# Designing an antibody against ferredoxin:thioredoxin reductase

Ferredoxin:thioredoxin reductase passes electrons from ferredoxin to thioredoxin. The sequence used here may be a single domain of it.

Target: MNDIEDFIQKSADKNGWALQPDETFLKTVKEGLVKNLETYGYYLCPCREGWGNRFKDRDITCPCDYAEADIKESGNCYCGLFLSKEAAAAGKAPQAIPDLRPDEKYPD

Starting antibody Fv: VH: EVKLVESGGGLVQPGGSLSLSCAASGFTFDDHAMTWVRQPPGKALEWLALIGSKSYGSTTEYSASVKGRFTISRDNSQSILYLQMNALRAEDSATYYCTRGLIFLIDFAYWGQGTTLTVSS VL: DIQMTQSPASLSVSVGETVTITCRATKNITLGLAWYQQKQGRSPQLLVYAAKPLRDGVPSRFSGSGSGTQFSLRINSLQSEDFGNYYCQHYYRKRYTFGGGTKLEIK

Computed backbone of the complex, before any changes:
């Protein structure tokens, strides 16, 4: 059993989302999540810079706090890991979307 | 097929102004963030500005080199991206590219052919 | 601010050789790195996004690698169509930074 596979599938199921259908991209995001788990002890978003502190990074720990709103508006989340079921069923390519994490939440 | 076509380049005197446009087709323009990137002759690429999709309020970001002088905007009804350039300097001479990402805002997957600006007396 | 240092600035090699181009950042950047090829008089073309995945249609002799602050583009068994300029590009907190470029020439 692959722990990352189980985690992303359970996260998608819990939230009513689909997983990224592009196998090459999905593999890259999974590798990023696994590396972040090894480095920080939690699944930090692989497309964002974190503090390396679980409490300060809580909003960008997978699935991030912004995913539901982004998926609702655009059909995919910022990292492209999760899609709405409608977008996945339509075969719609994921959109490039802005990072909605406020600047003040990032390390300085 | 995604297609981006820039126009509006030309010769301008220092301190002058010029507006560039980028006609977009082959995708739902409203749904995508768009960017401008430039390249001075024989030099490296430089990102200039980003404008977000319609659903994210078309928010803008600028590089430090152009902030305050350049304004990015979009006309979603015509699928046109704009760059208004004011207070032009010799170092603004470059080929200007309109771009769109692939999956994230972190890459530039689609490029136009570019339009060239020369700022010279 | 993140600085991107790309090396080498130029490289003169023969068809069939293997080359590696390196991009180093002043801060840790995870998936926010891309590689581009630009041939003379042409627009840049995306080769690698998110550090490793190849864009569809890019030959498998290209590979992206690296993490943290150091990233590489490797070209195995170089072909004549691979000569040109290469750029890395990083995204950080709504800003984009390109490396200075690497000119790959025929020897």
């Amino acid at each position: 059993m692959n722990d990352i596979e189980d985690f992303i599938q359970k996260s998608a199921d819990k939230n009513g989302w689909a997983l990224q259908p592009d196998e090459t991209f999905l593999k890259t995001v999974k590798e990023g999540l696994v590396k972040n788990l090894e480095t920080y002890g939690y699944y930090l978003c692989p497309c964002r810079e974190g503090w390396g502190n679980r409490f300060k990074d809580r909003d960008i720990t997978c699935p991030c706090d912004y995913a539901e709103a982004d998926i609702k508006e655009s059909g995919n989340c910022y990292c492209g890991l999760f899609l709405s079921k409608e977008a996945a069923a339509a075969g719609k390519a994921p959109q490039a979307i802005p990072d909605l994490r406020p600047d003040e939440k990032y390390p300085d | 097929e995604v297609k981006l076509v820039e126009s509006g380049g030309g010769l301008v005197q220092p301190g002058g102004s010029l507006s560039l446009s980028c006609a977009a087709s082959g995708f739902t323009f409203d749904d995508h963030a768009m960017t401008w990137v430039r390249q001075p002759p024989g030099k490296a690429l430089e990102w200039l500005a980003l404008i977000g999709s319609k659903s994210y309020g078309s928010t803008t970001e600028y590089s430090a080199s152009v902030k305050g002088r350049f304004t990015i905007s979009r006309d979603n009804s015509q699928s046109i991206l704009y760059l208004q350039m004011n207070a032009l300097r010799a170092e603004d001479s470059a080929t200007y590219y309109c771009t769109r990402g692939l999956i994230f805002l972190i890459d530039f997957a689609y490029w136009g052919q570019g339009t060239t600006l020369t700022v010279s007396s | 601010d993140i600085q991107m240092t790309q090396s080498p600035a130029s490289l003169s090699v023969s068809v069939g050789e293997t080359v590696t181009i390196t991009c180093r950042a002043t801060k840790n950047i995870t998936l926010g790195l891309a590689w581009y090829q630009q041939k003379q008089g042409r627009s840049p073309q995306l080769l690698v996004y998110a550090a490793k995945p190849l864009r569809d249609g890019v030959p498998s002799r290209f590979s992206g690698s690296g993490s943290g602050t150091q990233f590489s583009l490797r070209i195995n068994s170089l072909q004549s169509e691979d000569f040109g300029n290469y750029y890395c590009q990083h995204y950080y907190r709504k800003r984009y930074t390109f490396g200075g470029g690497t000119k790959l020439e025929i020897k």

The site on the target includes a helical face from Thr24 to Tyr40, a helical patch around Glu73, and loops spanning Pro46 to Glu49, Asn76 to Gly80 and Pro94 to Leu100. Numbering is sequential along each chain, and residues marked heavy or light belong to the antibody.

All structures and outcomes here come from computation, with nothing measured in an assay. Each variant is built on the current lead, initially the starting antibody, and compared with it.

## 1. Light p.Leu31Phe

Problem: Is light p.Leu31Phe predicted to bind the target more weakly than the current lead, or more strongly?

Solution: More weakly, most likely. Light Leu31, in CDR-L1, rests against target Pro46 and Cys47 and shares a backbone hydrogen bond with Pro46. The variant has no reliable pose, but a rigid ring may fit this spot less well than leucine.

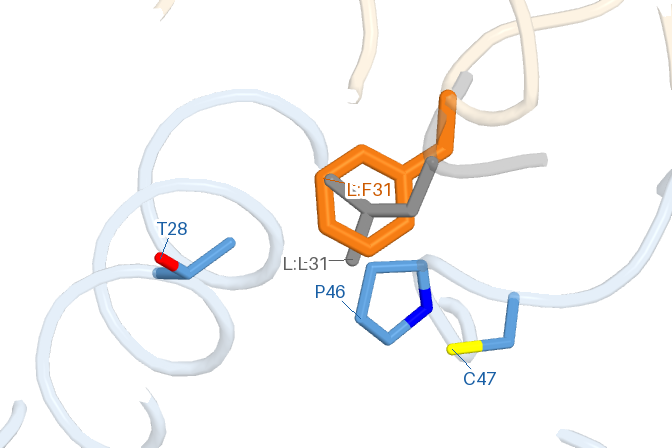
Light p.Leu31Phe near target Thr28, Pro46 and Cys47, with the old side chain gray, the new one orange and target residues blue. Dashes in these pictures mark polar contacts in a single prediction; the discussion ignores those that don't recur across predictions.

## 2. Light p.Arg93Ile

Problem: Weaker or stronger: the antibody with light p.Arg93Ile?

Solution: Weaker, by prediction. Light Arg93, in CDR-L3, hydrogen-bonds to the backbone of target Asp103 and Pro107 and lies against Tyr106. The variant cannot be placed with confidence. Isoleucine lacks arginine's reach and side-chain hydrogen-bond donors, which probably matters here.

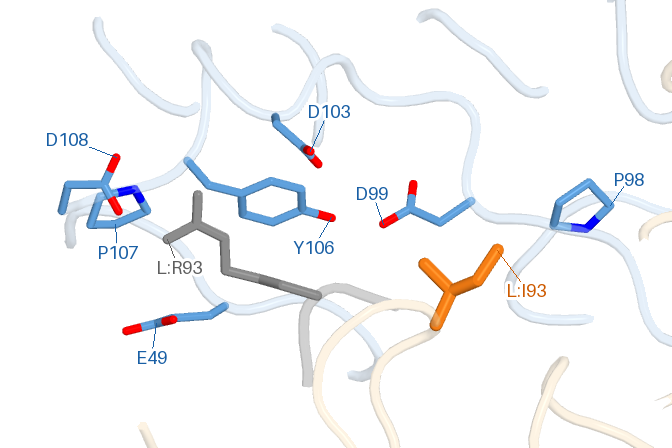
Light p.Arg93Ile laid onto the earlier design's pose, near target Asp103, Tyr106 and Pro107.

## 3. Heavy p.Asp31His and light p.Lys94Tyr

Problem: How do heavy p.Asp31His and light p.Lys94Tyr look for binding?

Solution: Poor; predicted binding deteriorates. Heavy Asp31, in CDR-H1, forms a salt bridge with target Lys92 and touches Gln95, while light Lys94, in CDR-L3, only grazes target Asp99. Both mutations remove a charge that complements the nearby target. With the new pose uncertain, either could be responsible.

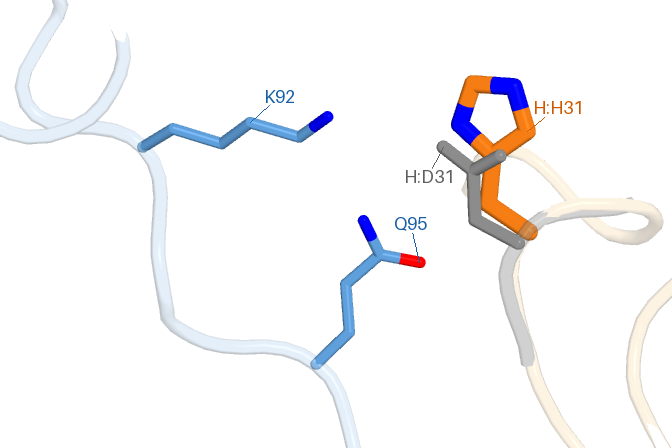
Heavy p.Asp31His laid onto the earlier design's pose, near target Lys92 and Gln95.

## 4. Light p.Tyr49Phe and p.Lys94Arg

Problem: Should I prioritize light p.Tyr49Phe with p.Lys94Arg when choosing antibodies to make?

Solution: No; expected binding falls. Light Tyr49, a framework residue, leans on target Phe25, and light Lys94 brushes target Asp99. The mutations preserve the ring and the charge, yet no dependable pose emerges. The old contacts do not explain why.

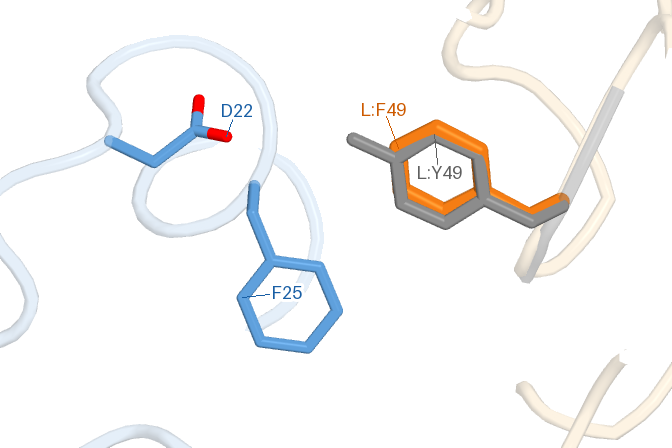
Light p.Tyr49Phe laid onto the earlier design's pose, near target Asp22 and Phe25.

## 5. Light p.Thr30Phe and p.Tyr49Ala

Problem: I'm deciding whether to order light p.Thr30Phe with p.Tyr49Ala. Is it expected to bind better or worse than the current lead?

Solution: Worse; modelled binding drops. Light Thr30, in CDR-L1, hydrogen-bonds to the backbone of target Pro46. Phenylalanine has no hydroxyl to offer there, and light Ala49 lacks the ring that meets target Phe25. Either loss could count, though the variant's pose is too uncertain to tell.

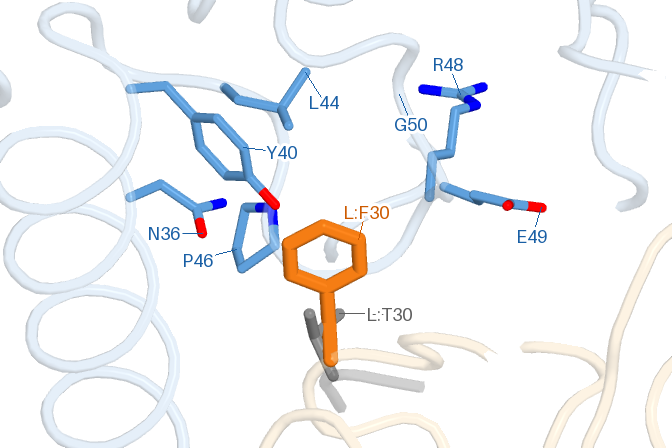
Light p.Thr30Phe laid onto the earlier design's pose, near target Asn36, Tyr40 and Pro46.

## 6. Heavy p.Ile103Glu and light p.Thr30Gly

Problem: Is heavy p.Ile103Glu with light p.Thr30Gly predicted to bind more weakly or more strongly?

Solution: More weakly, most likely. Heavy Ile103, in CDR-H3, packs against target Phe25 and makes a backbone hydrogen bond with Ala96. Glutamate would bring charge to a hydrophobic spot, while glycine removes the light Thr30 hydroxyl. Both are plausible costs, but there is no trustworthy pose to inspect.

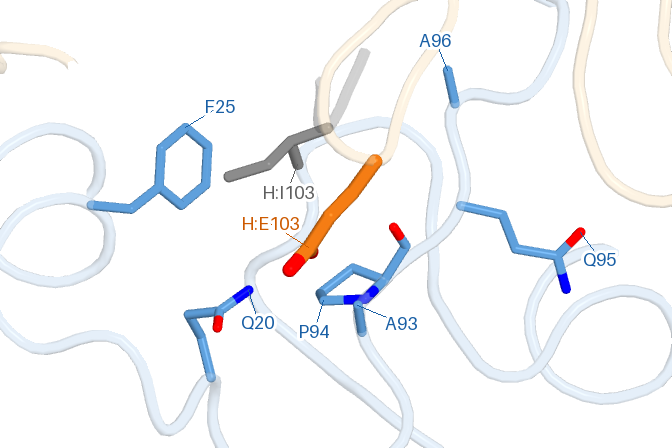
Heavy p.Ile103Glu laid onto the earlier design's pose, near target Phe25, Pro94 and Ala96.

## 7. Heavy p.Asp31Leu and p.Phe104Tyr

Problem: Weaker or stronger: the antibody with heavy p.Asp31Leu and p.Phe104Tyr?

Solution: Weaker, as modelled. Heavy Phe104, in CDR-H3, sits among target Phe25, Cys47, Tyr78, Cys79 and Gly80, where an added hydroxyl may be hard to accommodate. Heavy Leu31 also cannot form the salt bridge to target Lys92. The variant's placement is unresolved, so both explanations remain tentative.

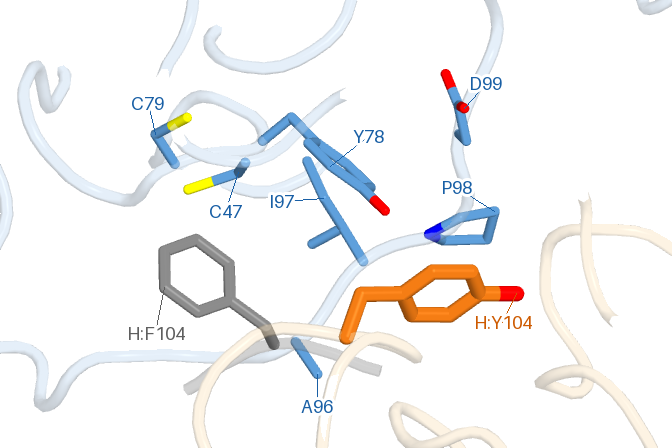
Heavy p.Phe104Tyr near target Cys47, Tyr78 and Cys79.

## 8. Heavy p.Ile103Leu and light p.Tyr92Ile

Problem: How do heavy p.Ile103Leu and light p.Tyr92Ile look for binding?

Solution: Unremarkable, with predicted binding about unchanged. Heavy Leu103 keeps target Phe25 and adds Pro94, but loses the backbone bond to Ala96. In CDR-L3, light Ile92 gives up tyrosine's hydrogen bond to target Glu49 and packs along Cys47, Arg48 and Glu49. Light Arg93 trades its bond to target Asp103 for a salt bridge with Glu49. Gains and losses seem to cancel, and the starting antibody remains the current lead.

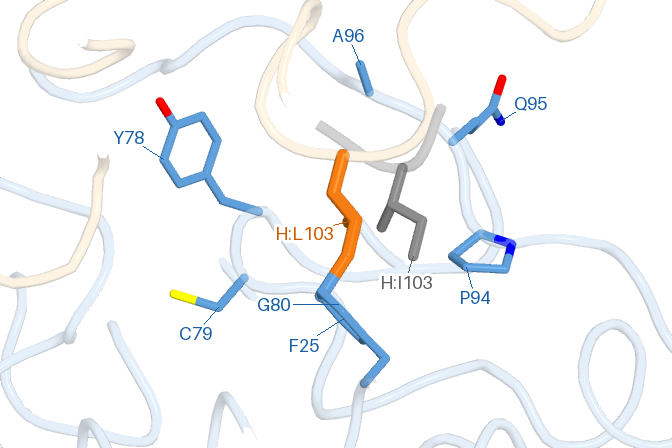
Heavy p.Ile103Leu near target Phe25, Pro94 and Ala96.

## 9. Light p.Tyr91Ile

Problem: Should I prioritize light p.Tyr91Ile?

Solution: Yes; predicted binding rises sharply, and this variant becomes the current lead. Light Tyr91, in CDR-L3, only skims target Tyr78 and Asp99, and isoleucine makes no lasting contact at all. The pose shifts, however. Light Thr30 now meets target Gly32 and hydrogen-bonds to Asn36, while heavy Leu105 leaves target Ala96 and light Arg93 loses its bond to target Asp103. The benefit looks indirect: removing the ring may let the antibody settle against the helix.

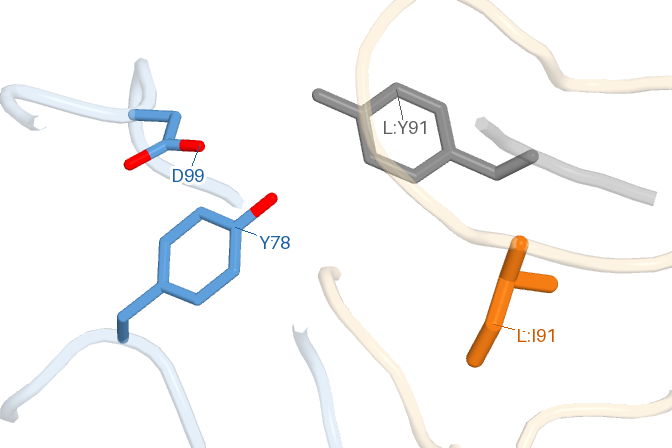
Light p.Tyr91Ile near target Tyr78 and Asp99.

## 10. Heavy p.Gly52Asn and p.Ile103Phe

Problem: I'm considering ordering heavy p.Gly52Asn with p.Ile103Phe. Is it expected to bind better or worse than the current lead?

Solution: Better; computed binding improves, and both mutations are carried forward. In CDR-H2, heavy Asn52 reaches target Pro98, where glycine had no steady contact, and heavy Ser55 gains a hydrogen bond to target Glu73. Heavy Ile103 only grazes the target in the shifted pose, whereas phenylalanine packs against target Phe25 and Pro94. Both larger side chains appear to fill empty space, though their contributions cannot be separated.

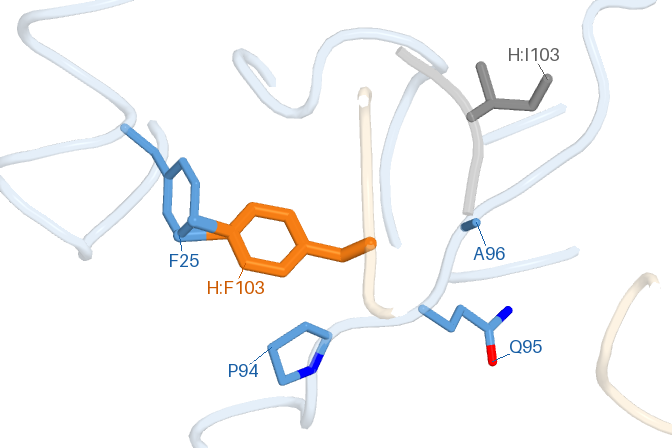
Heavy p.Ile103Phe near target Phe25 and Pro94, with the old antibody laid onto the new pose.

## 11. Light p.Leu31Phe

Problem: On the current lead, is light p.Leu31Phe predicted to bind more weakly or more strongly?

Solution: Much more weakly, most likely. Light Leu31 now nestles among target Thr28, Val29, Gly32 and Pro46. Phenylalanine keeps these neighbors and adds Cys47, but the backbone bond to Pro46 disappears. Adjacent light Thr30 also leaves target Asn36 for the Pro46 backbone. The ring probably pushes CDR-L1 out of position, consistent with variant 1.

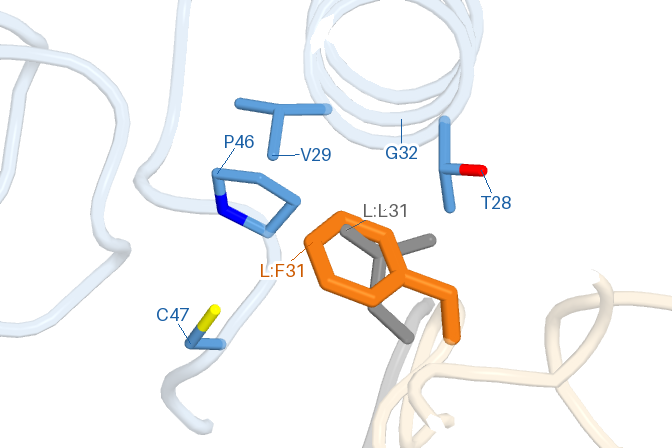
Light p.Leu31Phe among target Thr28, Val29, Gly32, Pro46 and Cys47.

## 12. Heavy p.Asp31Leu and light p.Arg95Leu

Problem: Weaker or stronger: the antibody with heavy p.Asp31Leu and light p.Arg95Leu?

Solution: Far weaker, by prediction. Heavy Asp31 makes only glancing contact with target Gln95, while leucine meets target Phe25 in a different pose. Light position 95, in CDR-L3, has no steady contact before or after. These local contacts do not explain the drop, although removing the charges may favor a poorer orientation.

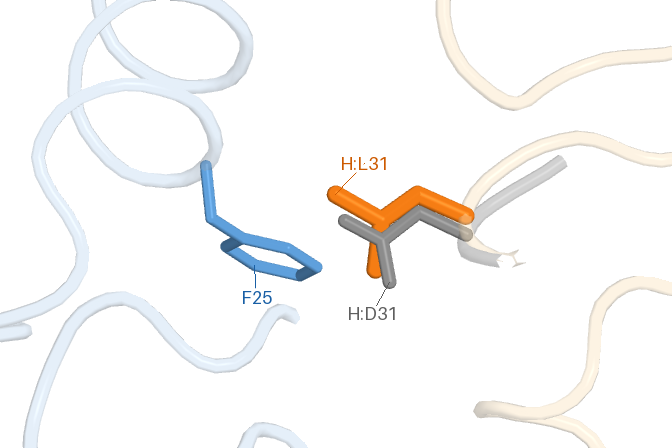
Heavy p.Asp31Leu near target Phe25, with the old antibody laid onto the new pose.

## 13. Heavy p.Ala33Ile and p.Phe104Pro

Problem: How do heavy p.Ala33Ile and p.Phe104Pro look for binding?

Solution: Promising; predicted binding improves, and the pair joins the current lead. In CDR-H1, heavy Ile33 reaches target Ile97 and Pro98, hydrophobic partners that alanine misses. Heavy position 104 exchanges target Phe25, Cys47 and Cys79 for Gly80, Pro94 and Gln95, and heavy Phe103 gains target Gln20. Proline may hold CDR-H3 in a useful shape, but the improvement could come from either mutation.

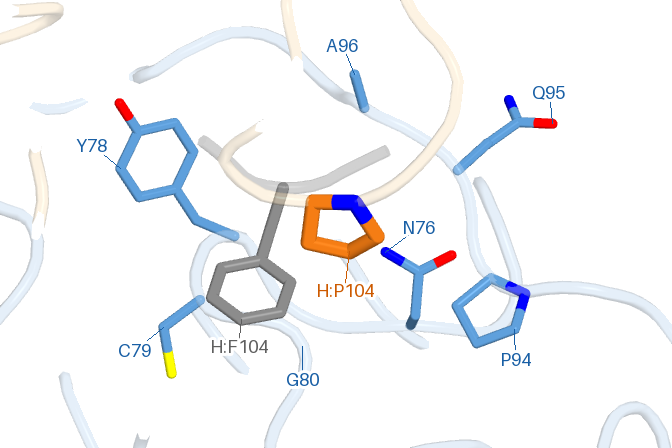
Heavy p.Phe104Pro near target Gly80, Pro94 and Gln95.

## 14. Light p.Leu31Val and p.Tyr92Arg

Problem: Should I prioritize light p.Leu31Val with p.Tyr92Arg?

Solution: No; expected binding falls steeply. Light Val31 retains only target Thr28, losing Val29, Gly32 and Pro46, backbone bond included. Light Arg92 gains a salt bridge with target Glu49 and touches Tyr106, but gives up tyrosine's bond to the Pro46 backbone and its packing on Cys47 and Arg48. Light Thr30 also loses target Asn36. The new charge pair apparently cannot make up for the looser fit around target Pro46.

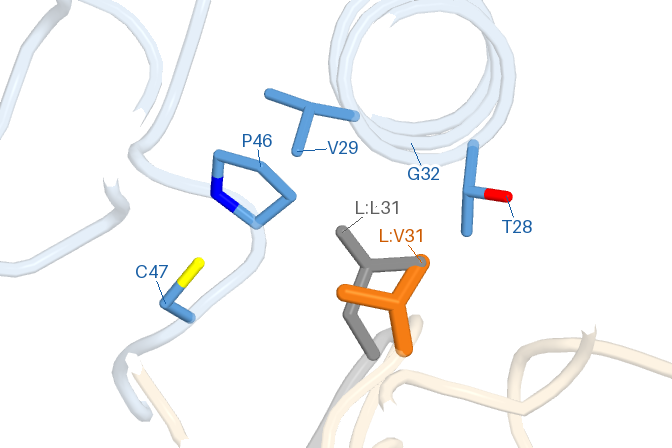
Light p.Leu31Val near target Thr28, Val29, Gly32 and Pro46.

## 15. Heavy p.Pro104Tyr and light p.Thr30Ile

Problem: I'm deciding whether to order heavy p.Pro104Tyr with light p.Thr30Ile. Is it expected to bind better or worse?

Solution: Worse; modelled binding drops. Heavy Tyr104 hydrogen-bonds to target Gln20 and adds packing on Phe25 and Asn76, but heavy Phe103 loses that same glutamine. Light Ile30 keeps target Gly32 and Pro46 yet cannot hydrogen-bond to Asn36, and light Leu31 slips off target Gly32. The weakened helix contact, the loss of proline's rigidity, or both may outweigh the new packing.

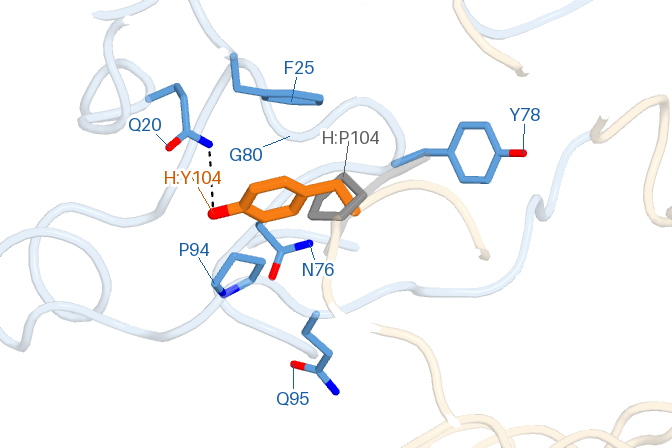
Heavy p.Pro104Tyr near target Gln20, Phe25, Asn76 and Pro94.

## 16. Heavy p.Leu105Val and light p.Lys94Leu

Problem: Is heavy p.Leu105Val with light p.Lys94Leu predicted to bind more weakly or more strongly?

Solution: Much more weakly, most likely. Heavy Leu105, in CDR-H3, spans target Phe25 and Cys47, whereas the shorter valine meets only Tyr78. Light Lys94 hydrogen-bonds to the backbone of target Ile97 and lies along Pro98 and Asp99; leucine keeps only Pro98. Light Thr30 loses packing on the helix too. Reduced reach and the missing amine are both plausible causes.

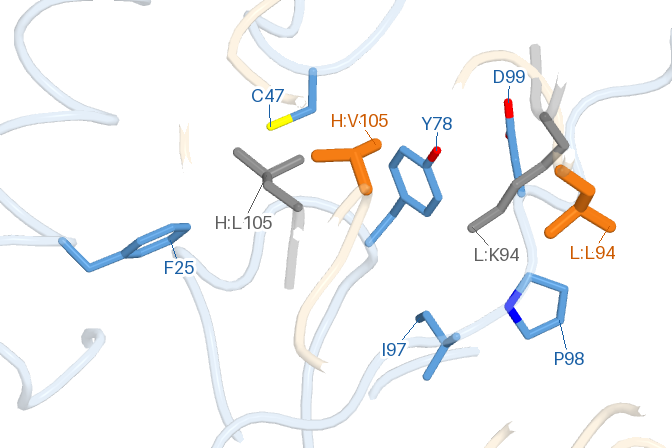
Light p.Lys94Leu and heavy p.Leu105Val near target Phe25, Cys47, Tyr78, Ile97, Pro98 and Asp99.

## 17. Heavy p.Pro104Lys and light p.Thr30Asp

Problem: Weaker or stronger: the antibody with heavy p.Pro104Lys and light p.Thr30Asp?

Solution: Far weaker, as computed. Heavy Lys104 leaves target Gly80, Pro94 and Gln95 for Phe25 and Tyr78, with no salt bridge to balance its charge. Light Asp30 still hydrogen-bonds to target Asn36 but no longer packs against it or Gly32. Light Leu31 loses target Val29 and Gly32, and light Lys27 loses its salt bridge with target Glu49. Either new charge could be unsettling the fit.

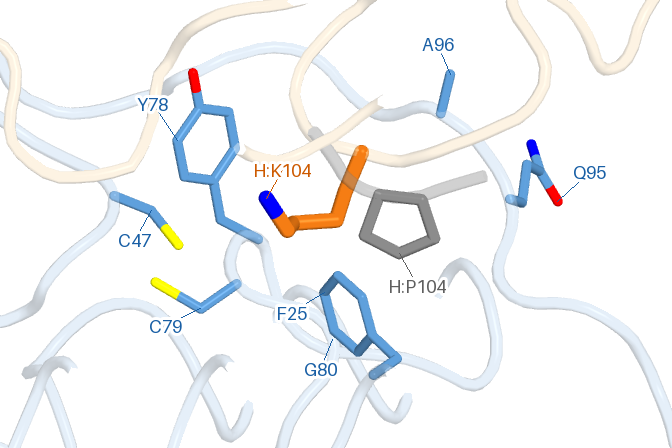
Heavy p.Pro104Lys near target Phe25, Tyr78, Gly80 and Gln95.

## What this target wants from a binder

The best design is variant 13, which carries light p.Tyr91Ile and heavy p.Ala33Ile, p.Gly52Asn, p.Ile103Phe and p.Phe104Pro. It is predicted to bind far better than the starting antibody, with a confidently modelled interface.

Best design: VH: EVKLVESGGGLVQPGGSLSLSCAASGFTFDDHIMTWVRQPPGKALEWLALINSKSYGSTTEYSASVKGRFTISRDNSQSILYLQMNALRAEDSATYYCTRGLFPLIDFAYWGQGTTLTVSS VL: DIQMTQSPASLSVSVGETVTITCRATKNITLGLAWYQQKQGRSPQLLVYAAKPLRDGVPSRFSGSGSGTQFSLRINSLQSEDFGNYYCQHIYRKRYTFGGGTKLEIK

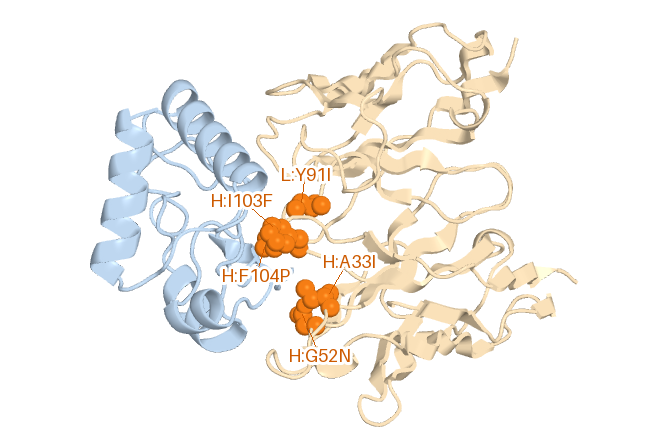
The whole final complex, with the target pale blue, the antibody pale orange and side chains that differ from the start as orange spheres.

On the heavy chain, the predictions favor hydrophobic side chains with enough reach: Phe103 and Leu105 around target Phe25, compact Pro104 beside target Gly80 and Pro94, and Ile33 against target Ile97 and Pro98. Heavy Asn52 also covers target Pro98, while heavy Ser55 and Tyr56 supply hydrogen bonds to target Asp70, Glu73 and Ser74. The heavy-chain mutations arrive in pairs, so their individual value is uncertain.

On the light chain, the predictions favor leucine at 31, between the target's helix and Pro46, and a small polar threonine at 30, facing target Asn36. Light Tyr49 rests on target Phe25, and light Tyr92 follows the Pro46 to Glu49 loop. Long, basic light Lys27, Arg93, Lys94 and Arg95 suit the acidic target residues Glu49, Asp99 and Asp103 and the backbone nearby. At light 91, isoleucine is preferred to tyrosine, apparently for the pose it permits.

The clearest things to avoid are a ring at light 31 and, in the starting design, isoleucine in place of light Arg93. With less certainty, since these mutations are never tried alone, the predictions also disfavor shortening light Leu31 or heavy Leu105, adding charge at heavy 103 or 104, and replacing heavy Asp31 or light Thr30, Tyr49 or Lys94.